User: The surface this nanobody covers, on a bacterial LuxR family transcriptional regulator, takes in an arginine-rich helix, a neighboring strand and nearby loops.

Target: MMINDQTPTVFLVDDDPSARRGLSRVIRIAGFNVMAFASAEDFLASPHHNGPGCIVLDVKMPGLSGLDLQAEMTKKACAMPIIFVSGHSDVPTTAEAMKEGAVDFLTKPVDRDHLLQAIRTALDNDRAGRQAHAELEQIRTKLDKLTPREFEVMRFVVAGLLNKQIAYKLGIAEDTVKIHRGRMMSKMDVVSVADLVRLTQKAGIEPADPDVS

Starting binder: QVQLVESGGGLVQPGGSLRLSCAASGSIVSRQSMGWYRQAPGKQRELVAHILIGDSTYYADSVKGRFTISRDNAKNTVYLQMNSLKPEDTAVYYCNEGGDVYVNGDDDDDDEDVSWGQGTQVTVSS

A model of the two together, with the target as the first chain:
């Protein structure tokens, strides 16, 4: 699955109609897509929470609270950034939200410039995270196509071994290594060892230890 | 000055189809959040569908699967394709520009920054 560069949406979740209307206008006039929800339950039922964006989220709401919604997003492994908005901030609530990964915590009445800057930061974080995840998934899809021998050869190649050295380590002909290397490079869709090193580092694949068989 | 002109309404039998058009001037529809709303006599105006910047869409539950919102940037026009029409779909249909999307709320967007068309009548006879 590839995460595309779809236009992000700011998801506003606030049970107060006046706050919802006022904040939606500020966000829309600043040029962002906005979708507003009166409850955390409605947001969670919407398929849109899987798309690109960020959440501007009231802390106190009937039913599921803002912190409850944050916890639910974590359970779903959804990395969408959250900006909290609260009518009253206290140190324990703020600390909990930030410890669990909120981008920012704003006190009502919300400062326009602070809100918009928090949104820009959150959307940048979401875009970067989605791109990194999409890159990792592409790399893992390519890795899944490798035979065990091709994977082994890959680890020696990124460790800097020459074909002759790999052949010696594996107890096979150098021409056989060239075949495995060629197939591996094609499946990984790379033309240089430097590119292969970058991809394997992103995927957490350790180079083979040349001193260990 | 933004002007929105709806067209394509009419009388249709249940199960029929209509395609509504909303032609915009004074703005570029691809750079705006555009919406279709409807109002039956004696009822509040309700959201039918929205198309956001970048072509993400939202549909009210009552029309999901039957209606499709789209736009044609070359003609600066937004469309509502309405299939499998029911008598309950009878209403005056309005397009707007600049409105917010309120999911599962009937929050009426009467912000002065929202531009509305004049409406087009859709009648589904039983």

How do they meet?

Model: All structures and binding effects here are computed, not measured. Numbering runs sequentially along each chain, with no antibody scheme.

In the binder's CDR3 loop, Val101 and Val103 pair backbone to backbone with target Ala36, while aspartates form salt bridges with target Arg20, Arg25 and Arg28. CDR2 meets target Asn33, Met35 and His48. Each step alters the working design, the best binder so far.

User: Evaluate the effect of Ile53→Asn/Gly98→Thr on affinity.

Model: Predicted affinity decreases sharply. The backbones of binder Ile53 and Gly98 originally hydrogen-bond to target Asn33 and Arg28, respectively. The variant cannot be placed reliably, so its contacts are unknown, and the starting design stays.

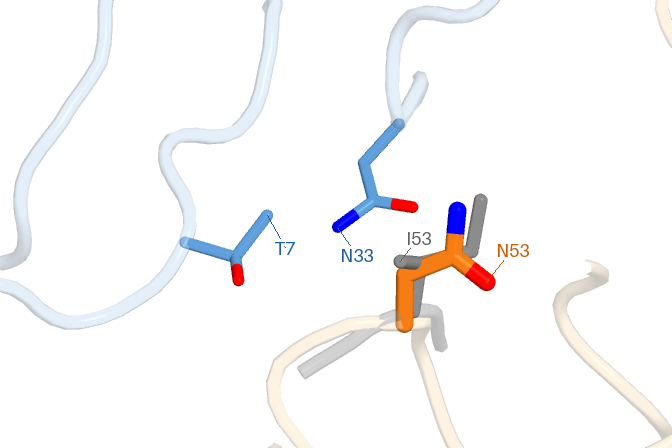
Ile53→Asn is overlaid on the earlier pose near target Thr7 and Asn33, with the old side chain gray, the new orange and target residues blue. Here and below, any dashes link polar atoms that lie close in one sampled model; only those that persist from model to model count as bonds in the text.

User: What is the net effect of Tyr58→Asn/Asp100→Glu/Tyr102→His?

Model: A large predicted loss in binding. Before the swaps, binder Tyr58 rests on target Met35 and His48, Asp100 pairs with target Arg28, and Tyr102 lies against target Arg20 and Ala36. Shrinking both tyrosines may cost packing, but no dependable pose emerges to show it.

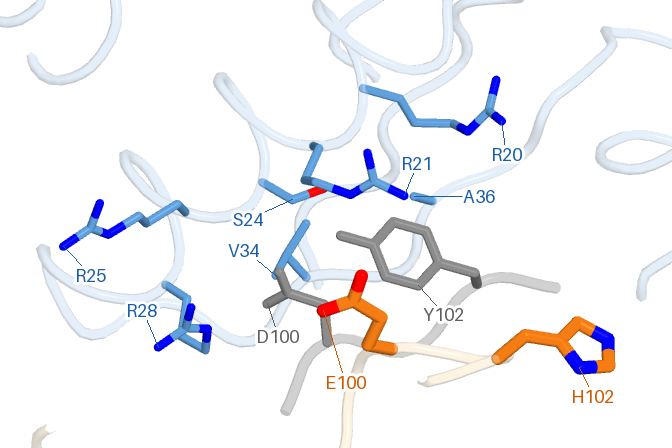
Asp100→Glu/Tyr102→His is overlaid on the earlier pose near target Arg20, Arg28 and Ala36.

User: Determine whether binding rises after Ile53→Ser.

Model: No, predicted binding falls steeply, and the binder's placement becomes uncertain. Serine could make the same backbone bond to target Asn33, so isoleucine's branched, nonpolar side chain probably contributes too, perhaps by shaping CDR2.

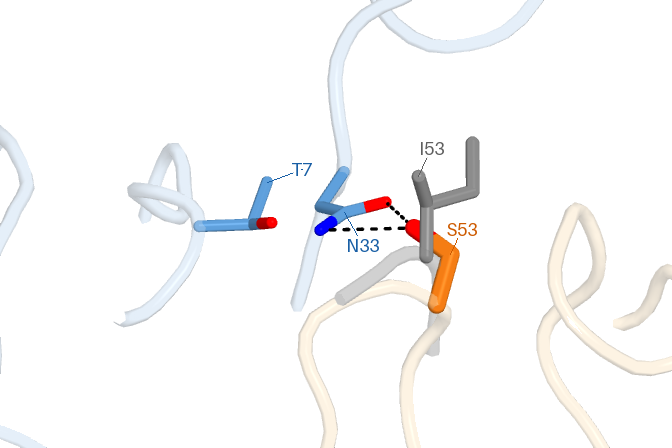
Ile53→Ser is shown beside target Thr7 and Asn33.

User: Does binding survive Gly98→Tyr/Asp100→Tyr/Val103→Tyr intact?

Model: No, it is predicted to weaken greatly, with no clear bound arrangement. Binder Gly98 and Asp100 normally engage target Arg28, while Val103 sits against target Phe37. Bulky rings may crowd these sites, and a salt-bridging charge is removed.

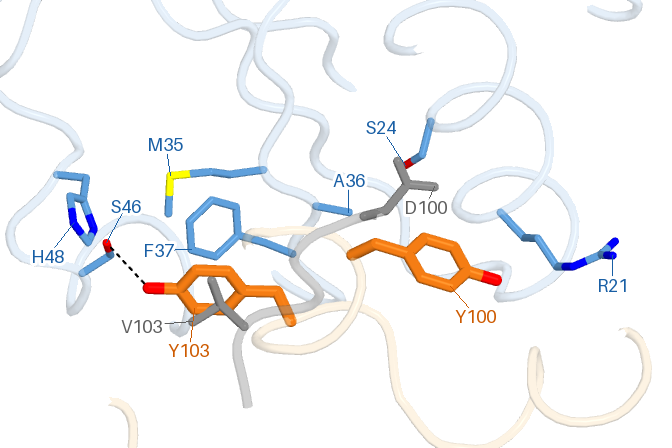
Asp100→Tyr/Val103→Tyr is shown with target Ser24, Ala36 and Phe37.

User: True or false: Tyr58→Lys/Asp108→Arg would favor binding.

Model: False; it is expected to disfavor binding strongly, and the new contacts are unresolved. Binder Asp108 has no steady partner to lose, but Tyr58 gives up the ring that covers target Met35 and His48. Added positive charge may also suit this arginine-rich surface poorly.

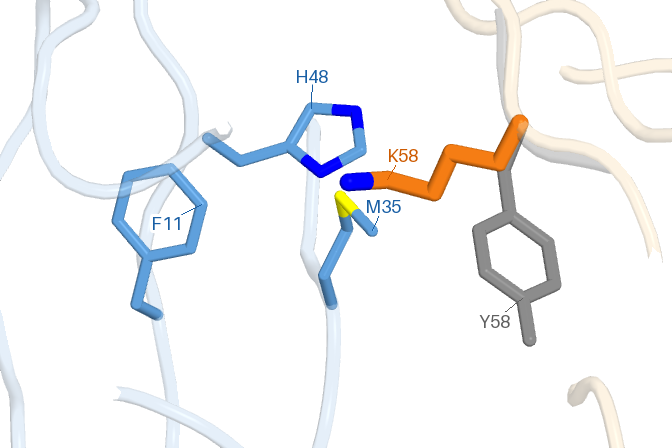
Tyr58→Lys is overlaid on the earlier pose near target Phe11, Met35 and His48.

User: How does Ile53→Leu/Gly98→Leu affect affinity?

Model: Computed affinity drops sharply, leaving no trustworthy pose. Both original residues bond through their backbones, to target Asn33 and Arg28. Leucine keeps binder position 53 nonpolar, but its different branching, or the new bulk at 98, may distort the loops.

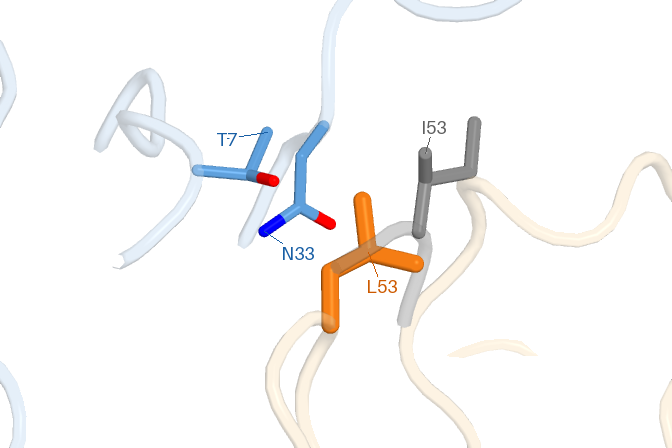
Ile53→Leu is shown beside target Thr7 and Asn33.

User: What is the net result of Ser56→Thr?

Model: A predicted gain in binding. Binder Ser56 only grazes target Gln6, whereas threonine brushes target Thr7, Thr9 and His48. Such light contacts explain little, though the added methyl may steady CDR2. Thr56 joins the working design.

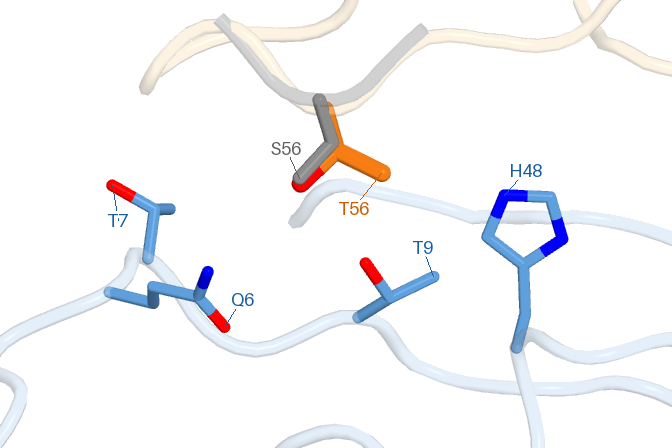
Ser56→Thr is shown among target Gln6, Thr7, Thr9 and His48.

User: Does binding rise after Asp100→Pro/Val101→Ile?

Model: No, modelled binding falls far. Binder Ile101 keeps the strand pairing and extends it to target Val34, while Pro100 nestles against target Ser24 and Val34. However, position 100 loses its salt bridge to target Arg28, Asp111 its bridge to target Arg25, and Tyr102 its packing on target Arg20. Those losses plausibly outweigh the additions.

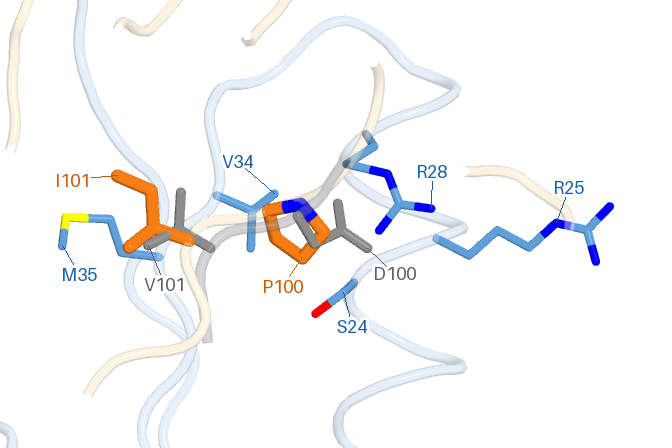
Asp100→Pro/Val101→Ile is shown with target Ser24, Arg28, Val34 and Met35.

User: Does binding come through Asp100→Gly intact?

Model: No, it weakens greatly in the prediction. Aspartate's packing on target Ser24 and salt bridge to target Arg28 give way to a faint touch on that arginine. Binder Asp111 again loses its bridge to target Arg25, suggesting that Asp100 helps organize this version of the loop.

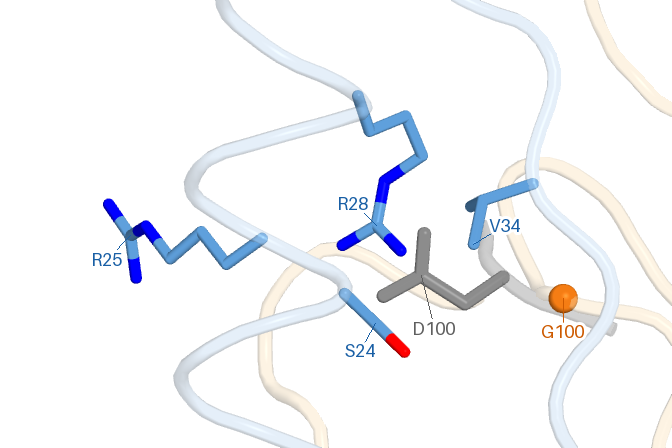
Asp100→Gly is shown with target Ser24, Arg25, Arg28 and Val34.

User: True or false: Leu52→Val/Ile53→Phe/Asp100→Ile would favor binding.

Model: False; predicted binding is much weaker. Binder Val52 no longer reaches target Met35, although Phe53 keeps the backbone bond to target Asn33. Ile100 lies against target Ser24, Arg25, Arg28 and Val34 but cannot form a salt bridge. Broader packing apparently fails to compensate, even with binder Asp113 now pairing with target Arg28.

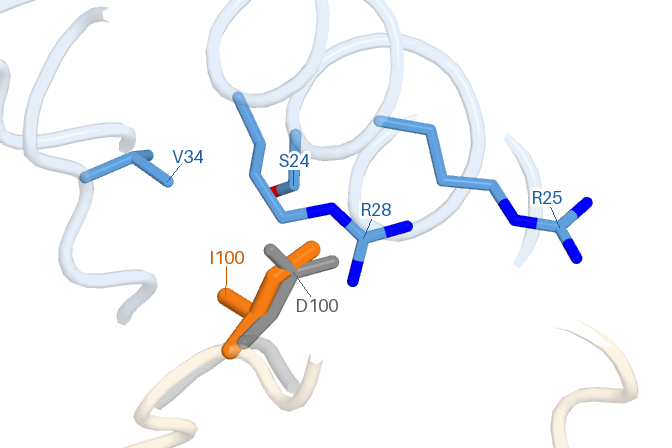
Asp100→Ile is shown with target Ser24, Arg25, Arg28 and Val34.

User: Evaluate what Tyr102→Asn/Val103→Ala/Asp107→Thr does to affinity.

Model: Expected affinity decreases greatly, and no convincing complex forms. The swaps remove binder Tyr102's ring and Asp107's charge, both of which engage target Arg20, and trim the side chain resting on target Phe37. Any of these could matter.

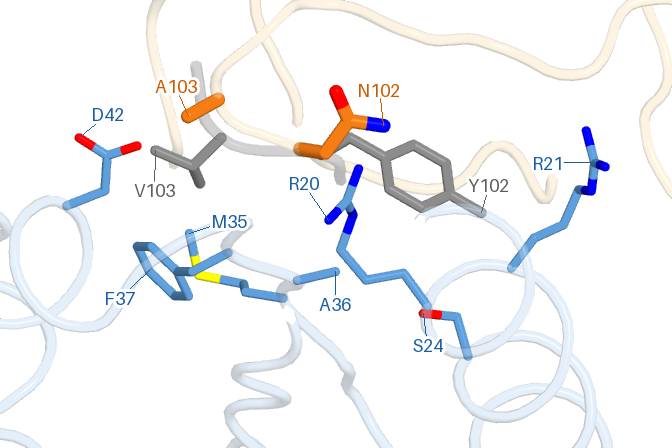
Tyr102→Asn/Val103→Ala is overlaid on the earlier pose near target Arg20, Ala36 and Phe37.

User: What is the net effect of Gly99→Pro/Val101→Glu/Tyr102→His?

Model: A large computed loss, with the pose left uncertain. Binder Gly99 only skims target Arg28, but Val101 bonds to target Ala36 and lies against target Met35. A charge may fit poorly beside that methionine, and proline may restrict the loop. Histidine's share cannot be separated.

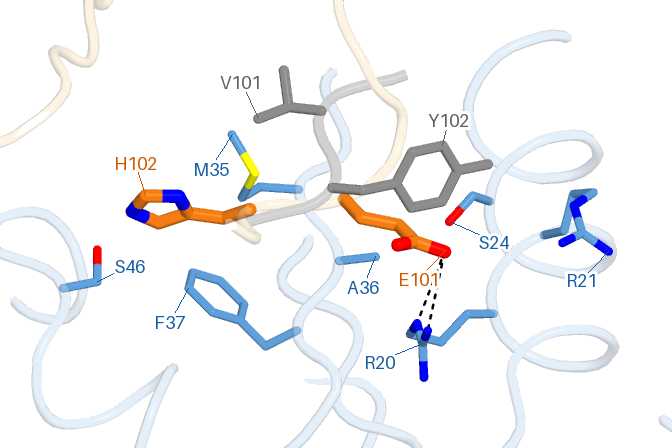
Val101→Glu/Tyr102→His is shown with target Arg20, Met35 and Ala36.

User: Determine whether binding rises after Gly98→Phe/Gly99→Arg/Asp111→Leu.

Model: No, it is predicted to fall steeply. Binder Asp111 normally bridges target Arg25 and Arg28. Removing its charge while adding bulk and an arginine nearby could turn attraction into repulsion, though no reliable structure confirms this.

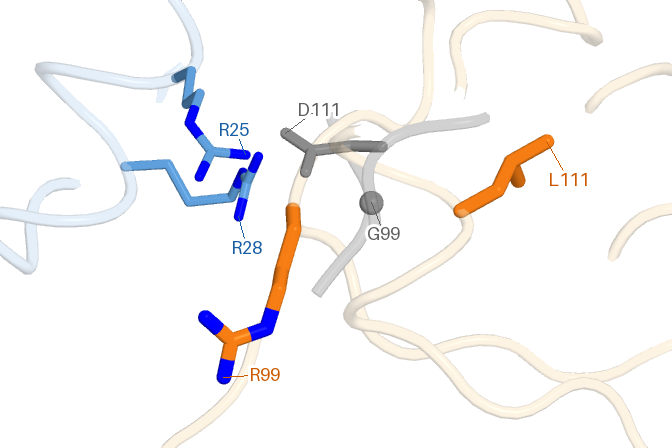
Gly99→Arg/Asp111→Leu is overlaid on the earlier pose near target Arg25 and Arg28.

User: Does binding survive Met34→Thr/Asp100→Gly/Tyr102→His intact?

Model: Yes, and it is predicted to improve. Binder position 34, in CDR1, has no lasting target contact before or after, and Gly100 and His102 touch more lightly than their predecessors. Elsewhere, binder Val101 gains a backbone bond to target Val34, and Asp113 gains a salt bridge to target Arg28 and packing on target Ile29.

Since Asp100→Gly alone fares badly, its companions may let CDR3 settle differently, but neither can be singled out. All three swaps enter the working design.

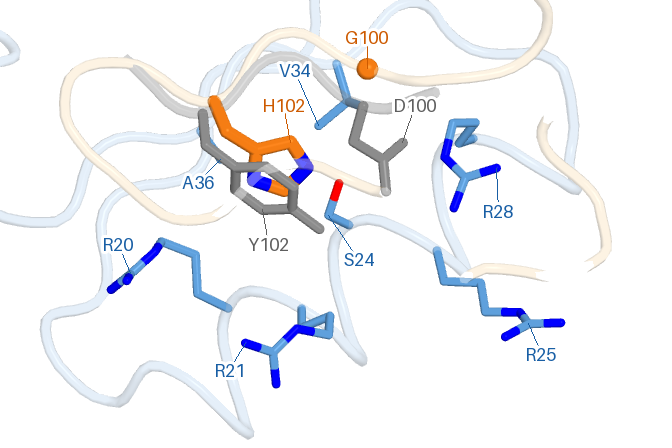
Asp100→Gly/Tyr102→His is shown with target Ser24, Arg28, Val34 and Ala36.

User: True or false: Gly98→Ser/Asp113→Ser would favor binding.

Model: False; it is expected to disfavor binding heavily, with no well-defined pose. Serine cannot reproduce binder Asp113's salt bridges to target Arg25 and Arg28. Even a small side chain at binder position 98 may also disturb its backbone bond to the latter arginine.

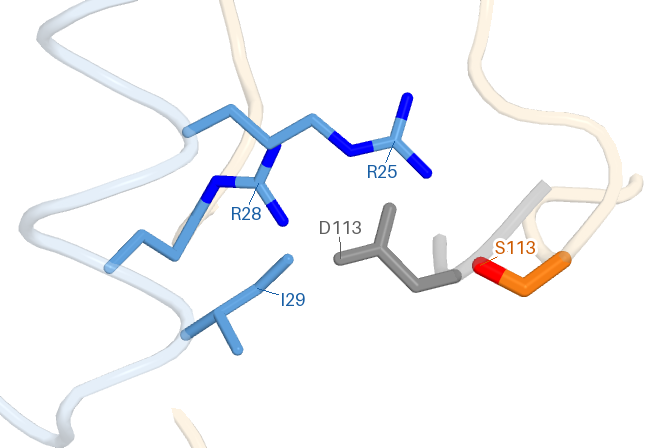
Asp113→Ser is overlaid on the earlier pose near target Arg25, Arg28 and Ile29.

User: Evaluate the effect of Asp106→Gly/Asp108→Gly on affinity.

Model: Predicted affinity increases. Binder Asp106 gives up a salt bridge it has by now formed with target Arg21, and Asp108 a glancing contact with target Arg28. Neither glycine holds the target, but binder Asp109 now lies against target Arg28 and pairs with its charge. Extra flexibility may let it reach. Both swaps are kept.

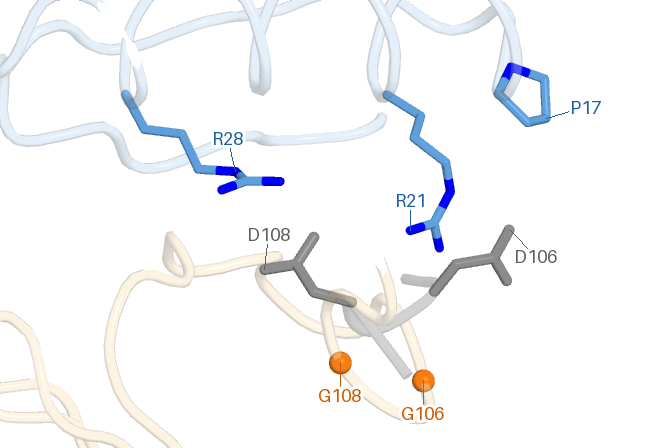
Asp106→Gly/Asp108→Gly is shown with target Pro17, Arg21 and Arg28.

User: What is the net result of Leu52→Asp/Gly98→Asp/Asp113→Gly?

Model: A large predicted loss, with no credible placement, so the working design stands. Binder Leu52, which leans on target Asn33 and Met35, becomes charged, Gly98 gains a side chain, and Asp113's bridging carboxylate disappears. Acids placed elsewhere apparently do not make up for these changes.

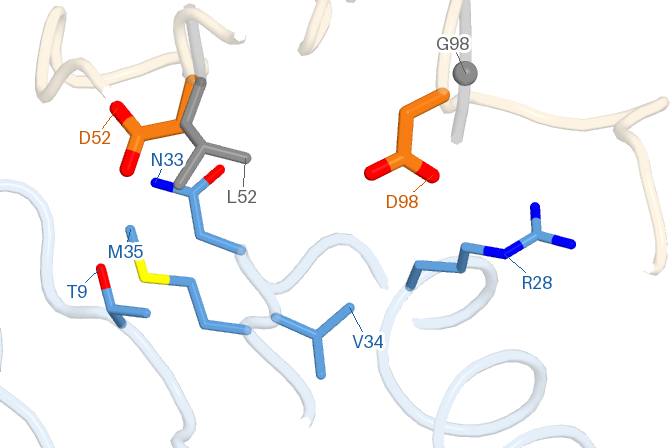
Leu52→Asp/Gly98→Asp is overlaid on the earlier pose near target Arg28, Asn33 and Met35.

User: Which design is best overall?

Model: The one carrying Met34→Thr/Ser56→Thr/Asp100→Gly/Tyr102→His/Asp106→Gly/Asp108→Gly. It is predicted to bind far better than the start, and its interface is modelled with confidence.

Final binder: QVQLVESGGGLVQPGGSLRLSCAASGSIVSRQSTGWYRQAPGKQRELVAHILIGDTTYYADSVKGRFTISRDNAKNTVYLQMNSLKPEDTAVYYCNEGGGVHVNGGDGDDDEDVSWGQGTQVTVSS

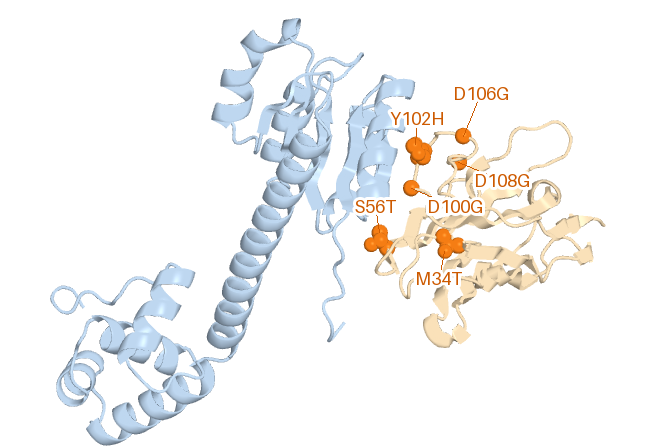
The whole final complex is shown with the target pale blue, the binder pale orange and side chains that differ from the start as orange spheres.

User: What does this target want from a binder?

Model: The predictions favor strand pairing flanked by well-placed acids. Binder Val101 and Val103 supply backbone bonds along target Val34 and Ala36, with nonpolar side chains against target Met35 and Phe37, while Asn104 hydrogen-bonds to target Asp42. Binder Asp109, Asp111 and Asp113 gather around target Arg28, the latter two also reaching target Arg25. Glycines at binder positions 106 and 108, tried together, suggest that placement of charge matters more than quantity.

In CDR2, the predictions favor nonpolar Leu52 and Ile53 against target Asn33, threonine at 56, and Thr57's backbone and Tyr58's ring at target His48.

They argue against serine at binder position 53, charges facing target Met35, and removing Asp111 or Asp113. Every variant replacing Gly98 also fares badly, although of these warnings only the serine rests on an isolated swap. Binder Asp100 depends on context: the predictions favor giving it up only for glycine, alongside Thr34 and His102.